# Fitting a helical minibinder to a Streptomyces ANTAR domain protein

The starting design is a 92-residue minibinder that lays its first and third helices against a largely helical surface of its target, an ANTAR domain-containing protein from an unclassified Streptomyces.

Target sequence: MLPARRRAADAACERAERSASAELEEQVEQLKEAVTSHAVIDQAIGVVIAVGGIRPAEAWDVLREISMRTNTGLRLVARRLIAWPRTQELDPVIRAELERQLAQRREAADPVATEPG

Starting design: PSELEKLILLHLEIYNILGENPEIFKKEIKEILDELDKEELKIFRNALRIAKGIPEFTEKMAKEEGEPIEEVKKKKKEVEIGFKVLEEKEAQ

Predicted complex (target, then binder):
Amino acid sequence: MLPARRRAADAACERAERSASAELEEQVEQLKEAVTSHAVIDQAIGVVIAVGGIRPAEAWDVLREISMRTNTGLRLVARRLIAWPRTQELDPVIRAELERQLAQRREAADPVATEPG
Amino acid sequence: PSELEKLILLHLEIYNILGENPEIFKKEIKEILDELDKEELKIFRNALRIAKGIPEFTEKMAKEEGEPIEEVKKKKKEVEIGFKVLEEKEAQ
Repeated sequence: MLPARRRAADAACERAERSASAELEEQVEQLKEAVTSHAVIDQAIGVVIAVGGIRPAEAWDVLREISMRTNTGLRLVARRLIAWPRTQELDPVIRAELERQLAQRREAADPVATEPG
Repeated sequence: PSELEKLILLHLEIYNILGENPEIFKKEIKEILDELDKEELKIFRNALRIAKGIPEFTEKMAKEEGEPIEEVKKKKKEVEIGFKVLEEKEAQ
């Protein structure tokens, strides 16, 4: 219970639990990698929806366009978008492209009312 | 922080717990709501509306990869629970 003997017994117990836990954690990590790849993109879609007030399919298109036009990997774009509110910083190149893409869609969603019929 | 920054933060909080079991989701949502003022509850509602739309879209994209429909159903159920808990909070 006390100093060295308790710590030695605790350490032995923890090593046995860590061996079984390590196998479980390896399975969890494999599942997390599969889920994390989708979760990051989904979270970024939500950020674009929030900023632009657009539908999920349009937000997905915006993410892809930002990735392509800034020559930045899609997951990296997404990670920067979801980090934005905590860091209060967004790469100016990504920010400018986001704003450009959203502006394009606002004009397309509100077509000219004076268009001849 | 601005209203937009609050919306994004709340969206991310909701999405971080989305997909847990419904009891954990319900508990976590209640804890979040207890920290929000009346104006922030309106922002939270918008964050829930975002969370409602994404699972349907991503299910469509993952269709060919055989993503479990059970995960989408769980997320949809949790979003409905979130709206119910929000309505109860708004009535206080």

Both binder helices meet the target helix that runs through Asp42 to Val51. Helix 1 contributes Leu4, Leu7, Ile8, Leu9, His11, Leu12 and Tyr15, and also reaches target Ile82 and Pro85. Helix 3 contributes Ile50, Ile54, Phe57 and Met61, extending the interface to target Trp60.

All structures and binding changes here are computed, reflecting a model's assessment of each variant's interface rather than measurements. Each candidate is made from the current lead, initially the starting design, and compared with it.

## The nonpolar patch around target Ala50

The first candidate, L4A, trims a helix 1 leucine that rests against target Ala50 and Val51. Predicted affinity decreases. Ala4 makes no lasting contact, and although binder Ile8 and Leu12 pick up additional nonpolar contacts, these apparently do not make up for the missing leucine.

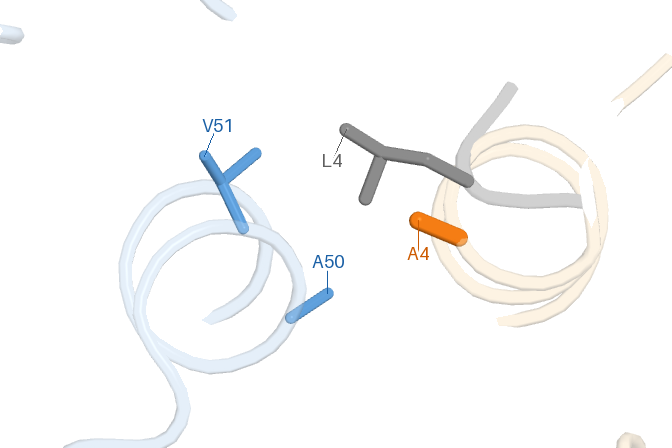
L4A beside target Ala50 and Val51, with the old side chain in gray, the new one in orange and target residues in blue. Only one of the repeated predictions is pictured each time, with dashes for its possible hydrogen bonds; some don't hold up in repeat predictions, and the text doesn't count them.

On helix 3, I54Y replaces an isoleucine that touches target Asp42, Ile45 and Ile49. The modelled interaction gets much weaker, and the binder can no longer be placed reliably. A long, rigid tyrosine may not fit a site that accommodates a compact branched side chain.

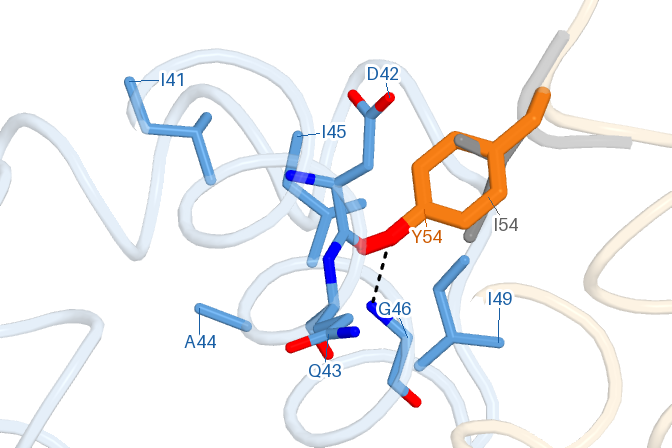
I54Y among target residues including Asp42, Ile45, Gly46 and Ile49.

I8Y makes the same exchange on helix 1, where Ile8 lies against target Val47 and Pro85. Predicted affinity falls sharply, with no dependable binding arrangement. The space between these two target segments probably has little room for a ring and little to offer its hydroxyl.

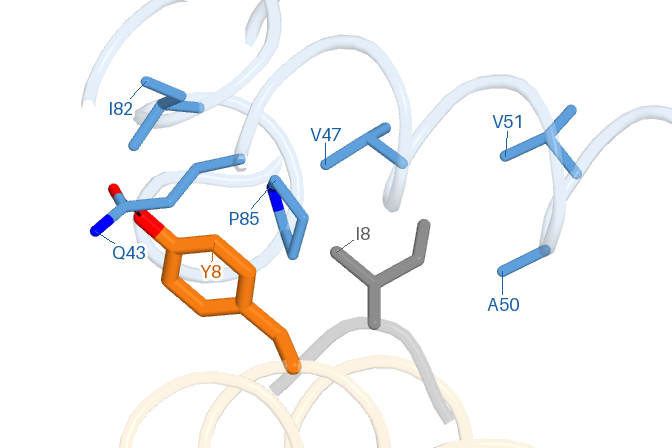
I8Y with target Val47, Val51, Ile82 and Pro85.

Binder Ile50 covers target Gly46, Ile49 and Ala50, and I50S makes it small and polar. This is predicted to diminish binding greatly, leaving the placement uncertain. Glycine and alanine form a shallow stretch of helix surface that a partner's side chain can fill, and serine likely lacks the nonpolar bulk to do so.

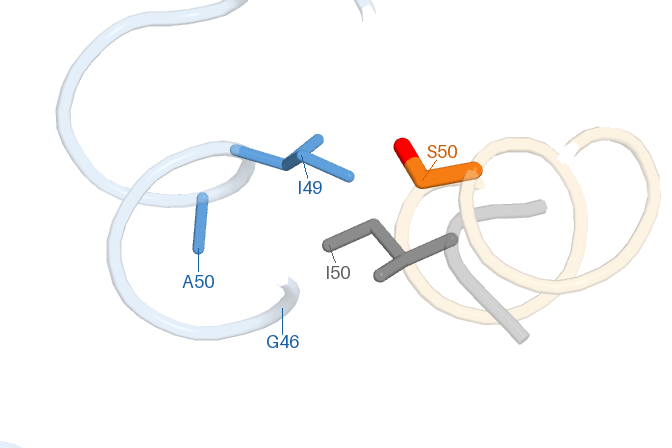
I50S, overlaid on the earlier design's pose, with target Gly46, Ile49 and Ala50.

I50V removes a single carbon from the same isoleucine over the same patch. Predicted affinity again falls steeply, although Val50 still touches target Gly46, Ile49 and Ala50. The contacts alone do not explain the loss, but the serine and valine results together suggest that the full volume of isoleucine matters.

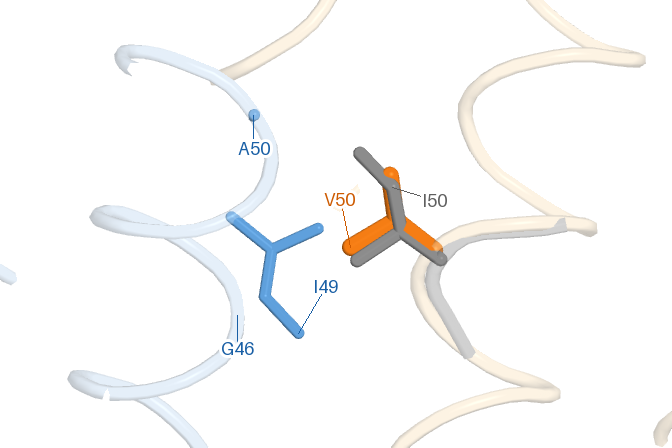
I50V at target Gly46, Ile49 and Ala50, with the old binder overlaid on the new pose.

L7F puts an aromatic ring in place of a helix 1 leucine that leans on target Ala50. The modelled interaction weakens greatly, and no reliable complex emerges. Since both side chains are hydrophobic, size or shape is the likelier cause.

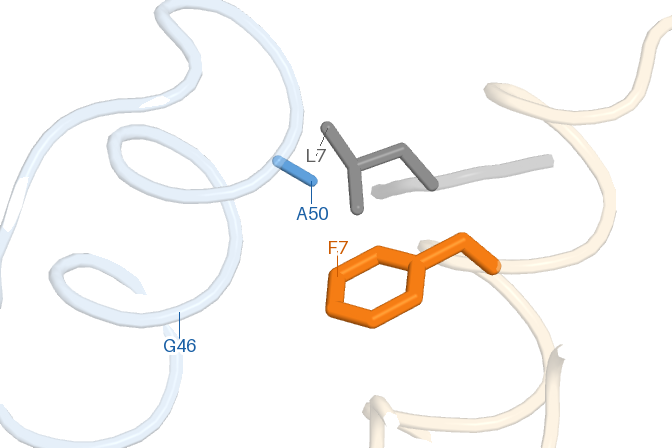
L7F next to target Gly46 and Ala50.

## The edges at target Val51 and Trp60

L4V returns to the leucine that meets target Ala50 and Val51. Predicted affinity is about unchanged, and the substitution is not kept. The binder shifts, with Val4 holding on to target Val51 and binder Ile8 now reaching it too. Valine seems to preserve enough nonpolar surface here, where alanine does not.

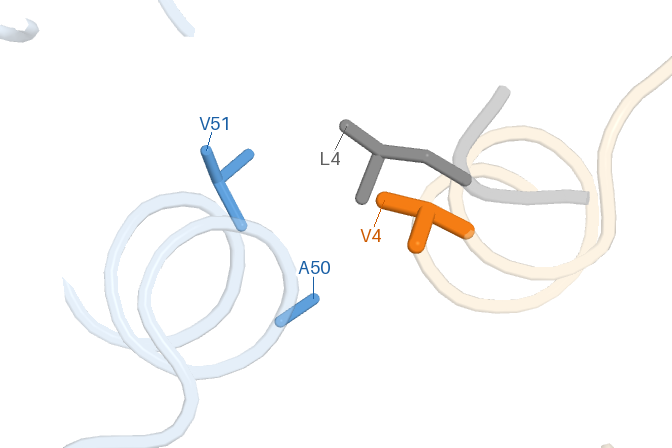
L4V alongside target Ala50 and Val51.

At the other edge, M61F replaces the helix 3 methionine that touches target Trp60. The modelled interaction stays about as strong, so the starting design remains the current lead. Phe61 forms no persistent contact, which suggests that the methionine's contact contributes little. Placing a ring near a tryptophan does not ensure that the two stack.

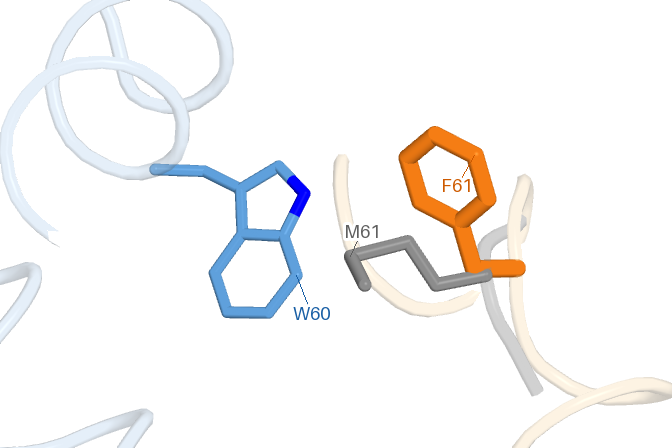
M61F and target Trp60.

## The surface around target Asp42, Gln43 and Gly46

L9R/H11R/F57E introduces charges on both helices. Binder Leu9 touches target Pro85, while His11 lies over target Gly46 and hydrogen bonds to the backbone of target Gln43. Binder Phe57 sits among target Ile45, Pro56, Ala57 and Trp60. Predicted affinity decreases sharply, and the binder has no well-defined position. Burying charges against mostly nonpolar surface is a plausible cause, though the loss cannot be assigned to any one substitution.

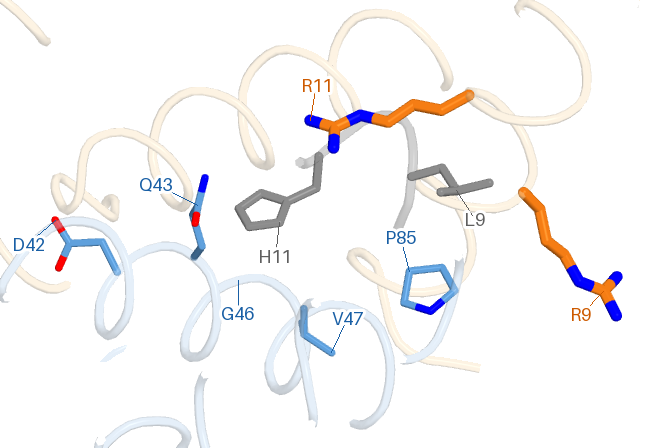
H11R and L9R, overlaid on the earlier design's pose, with target Gln43, Gly46 and Pro85.

Y15L exchanges the helix 1 tyrosine lying across target Asp42 and Gln43 for an aliphatic residue. The change is predicted to diminish binding severely, and the resulting placement is too uncertain to read contacts from. The broad ring, its hydroxyl or both may be needed against these polar residues.

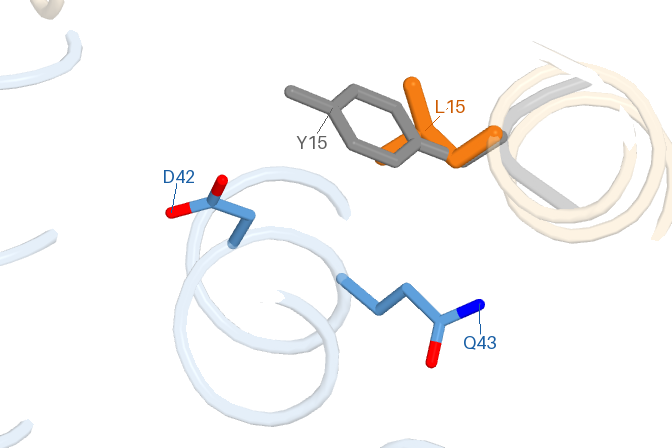
Y15L, superimposed on the earlier design's pose, with target Asp42 and Gln43.

Y15H offers the same two target residues a smaller, polar ring in place of the tyrosine. The modelled interaction becomes far weaker. His15 still touches both, while binder Met61 loses target Trp60, changes that hardly account for so large an effect. With leucine also disfavored, the site appears to prefer tyrosine's particular reach and chemistry.

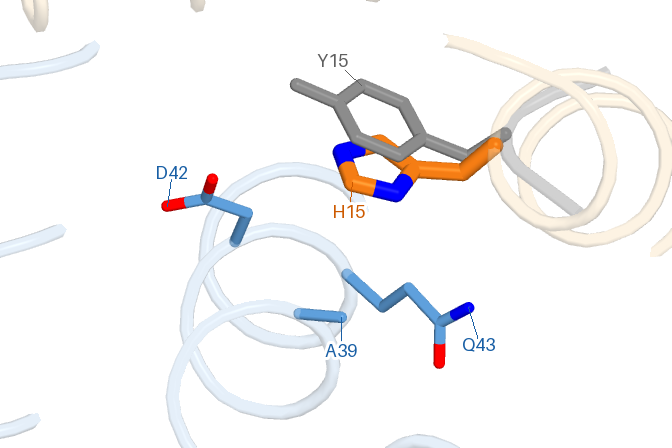
Y15H near target Ala39, Asp42 and Gln43.

H11F places a nonpolar ring where histidine covers target Gly46 and hydrogen bonds to the target's Gln43 backbone. Predicted affinity rises greatly, and this candidate becomes the current lead. Phe11 gives up the hydrogen bond but lies against both Gln43 and Gly46, and binder Tyr15 gains a hydrogen bond to target Asp42.

Glycine has no side chain, so a flat ring can approach the helix closely there. Phenylalanine probably covers this spot without the cost of stripping water from histidine's nitrogens, a cost that a buried hydrogen bond does not always repay.

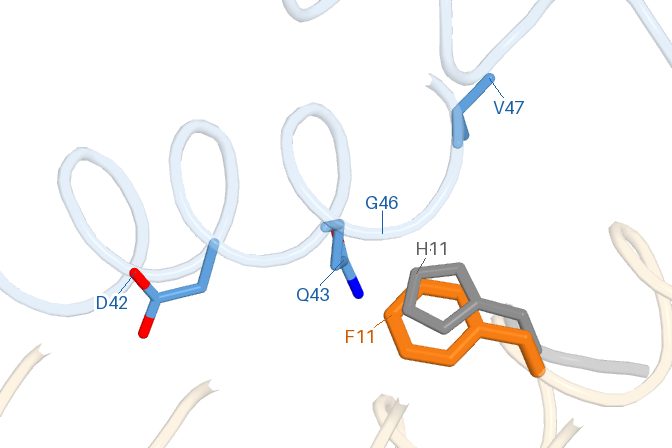
H11F with target Asp42, Gln43, Gly46 and Val47.

Built on the new lead, F11R/F57V/E64W alters Phe11, which covers target Gln43 and Gly46, and Phe57, which now meets target Pro56, Ala57 and Trp60. Binder Glu64 has no regular partner on the target. Predicted affinity falls a long way, and the model finds no convincing arrangement. Removing both interface phenylalanines is the likely reason, but the three effects are not separated.

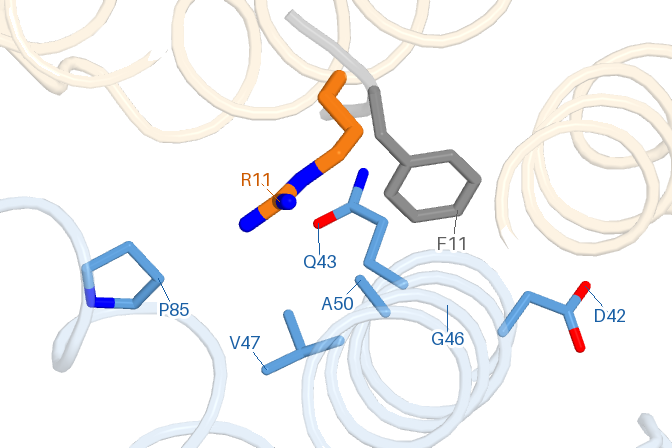
F11R amid target residues including Asp42, Gln43, Gly46 and Val47.

## Helix 1, from target Pro85 to Gly46

In P1M/E5Q/E20T, only Glu5 starts with a consistent contact, a hydrogen bond to target Gln88. Binder Pro1 and Glu20 lie in loops. The combination is predicted to boost binding, and all three substitutions join H11F in the current lead. Gln5 hydrogen bonds to the backbone of target Pro85, while Met1 and Thr20 stay unengaged. Unlike charged glutamate, glutamine can donate a hydrogen bond to a backbone carbonyl. That may contribute, although no candidate tests E5Q alone.

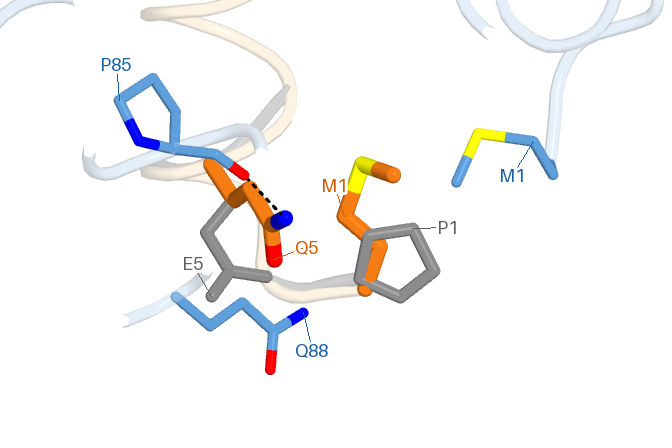
E5Q and P1M with target Met1, Pro85 and Gln88, the old binder overlaid on the new pose.

F11M swaps the ring over target Gln43 and Gly46 for a flexible nonpolar chain. The modelled interaction gets much weaker. Met11 touches target Gly46 and Val47 but not Gln43, and binder Ile54 loses target Ile45 and Ile49. Hydrophobicity alone therefore seems insufficient at position 11, where a flat nonpolar ring may also help seat helix 3.

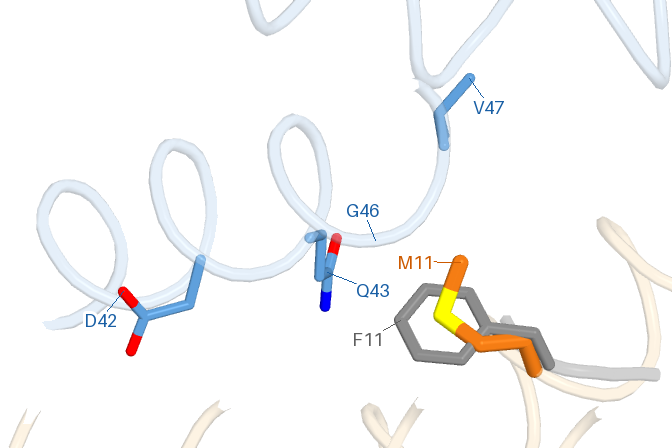
F11M beside target Asp42, Gln43, Gly46 and Val47.

## Helix 3 and the ridge of target Ile45 and Ile49

E40L changes a helix 3 glutamate that has no sustained contact with the target. Predicted affinity holds roughly level, and the current lead keeps Glu40. Leu40 does not engage the target either, so its added nonpolar surface presumably goes unused at the interface.

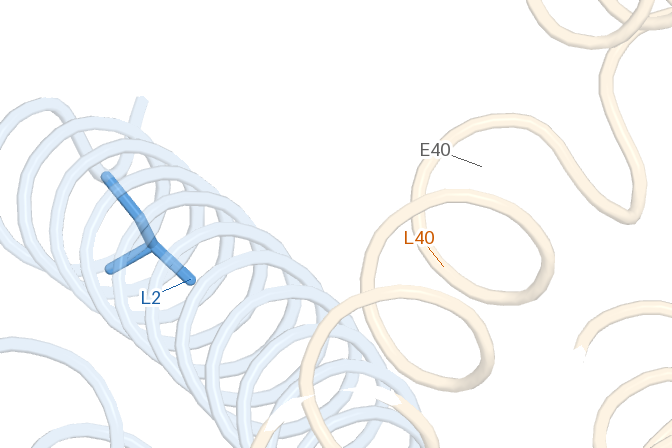
E40L shown with target Leu2.

I54V/P68S/K77R shortens the isoleucine that spans target Asp42, Ile45 and Ile49. It also changes binder Pro68 in a loop and Lys77 in helix 4, neither of which holds a target contact. Predicted affinity decreases. Val54 retains only target Asp42, binder Phe57 regains target Ile45, and Ser68 and Arg77 remain off the interface. Lost contact with the two target isoleucines is a reasonable explanation, though the other substitutions could act through the binder's fold.

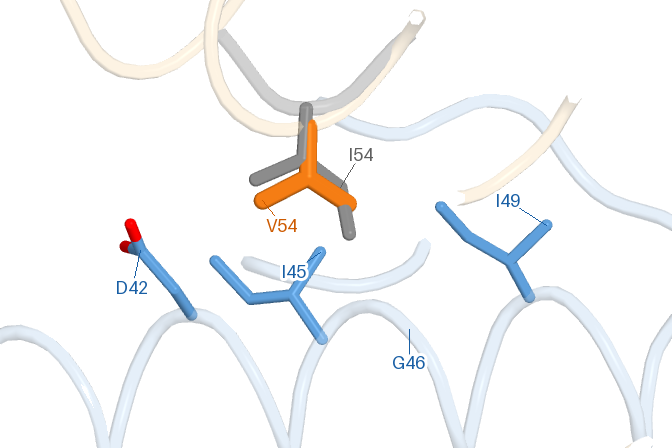
I54V with target Asp42, Ile45, Gly46 and Ile49.

L7N/I54V/T58R combines the same shortening with changes to binder Leu7, which rests on target Ala50, and Thr58, which only grazes target Asp42. The modelled interaction is weaker than the current lead's. Arg58 lies against target Asp42 and forms a salt bridge with it, but Asn7 scarcely reaches target Ala50, and Val54 again misses both isoleucines. The new charge pair apparently cannot offset the reduced nonpolar packing, though the individual effects are unknown.

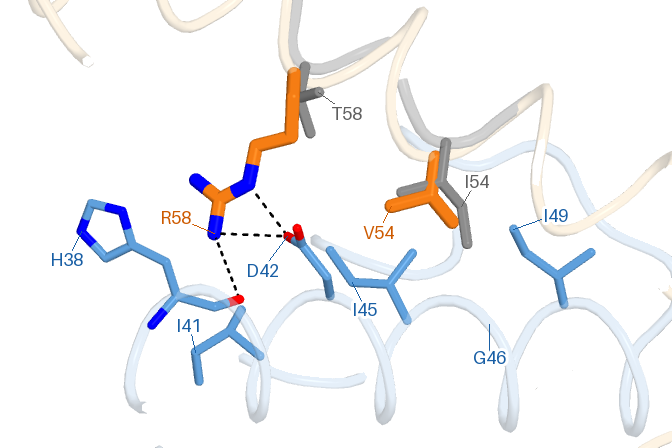
I54V and T58R near target Asp42, Ile45 and Ile49.

M1W/E35Y/I54H changes binder Met1 and Glu35 of helix 2, neither steadily in contact, along with the isoleucine facing target Asp42, Ile45 and Ile49. Predicted affinity falls sharply, and the binder's position becomes unreliable. A polar ring at position 54 may suit the ridge poorly, in line with I54Y, but the two accompanying substitutions could share responsibility.

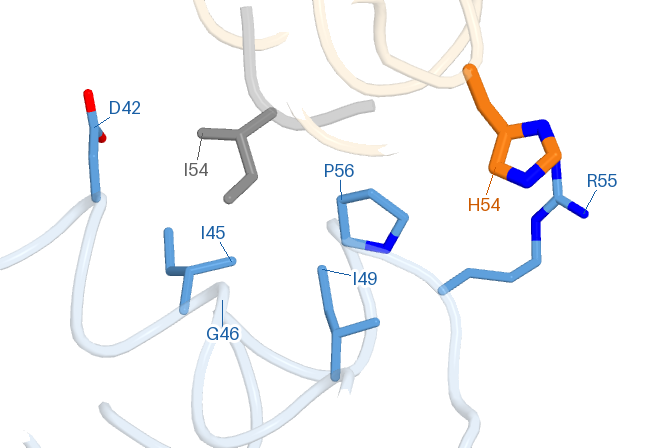
I54H, overlaid on the earlier design's pose, with target Asp42, Ile45 and Ile49.

## The whole interface

The best design overall carries P1M/E5Q/H11F/E20T. Its predicted affinity is far higher than the starting design's, and its interface is modelled with confidence.

Final design: MSELQKLILLFLEIYNILGTNPEIFKKEIKEILDELDKEELKIFRNALRIAKGIPEFTEKMAKEEGEPIEEVKKKKKEVEIGFKVLEEKEAQ

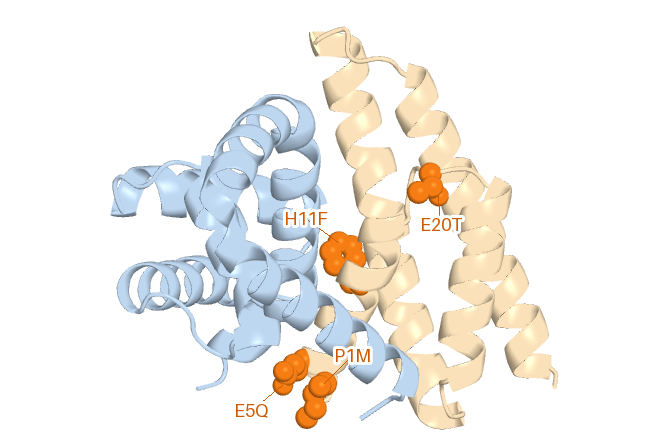
The final complex, with the target in pale blue, the binder in pale orange and side chains that differ from the start as orange spheres.

The predictions favor a binder that surrounds target Gly46 and Ala50 with closely fitted nonpolar side chains. On helix 1, this means phenylalanine at position 11 over the glycine, leucine at 7 and isoleucine at 8, with tyrosine at 15 against target Asp42 and Gln43. Position 4 accepts leucine or valine. Binder Leu9 and Leu12 extend the surface to target Pro85 and Ile82, and Gln5 supplies a hydrogen bond to the target backbone, although none of these three is tested alone.

On helix 3, the predictions favor isoleucine at both 50 and 54, against target Ile49 and its neighbors. Binder Phe57 beside target Trp60 seems worth keeping, on the evidence of combined substitutions only, whereas the changes tried at 40 and 61 matter little.

They disfavor aromatic rings at binder positions 7, 8 and 54, alanine at 4, smaller residues at 15 and 50 and probably 54, and combinations that put charges on the nonpolar contact face. For this target, computed binding appears to depend chiefly on side chains of matching size and shape, with polar contacts best added where they leave that packing intact.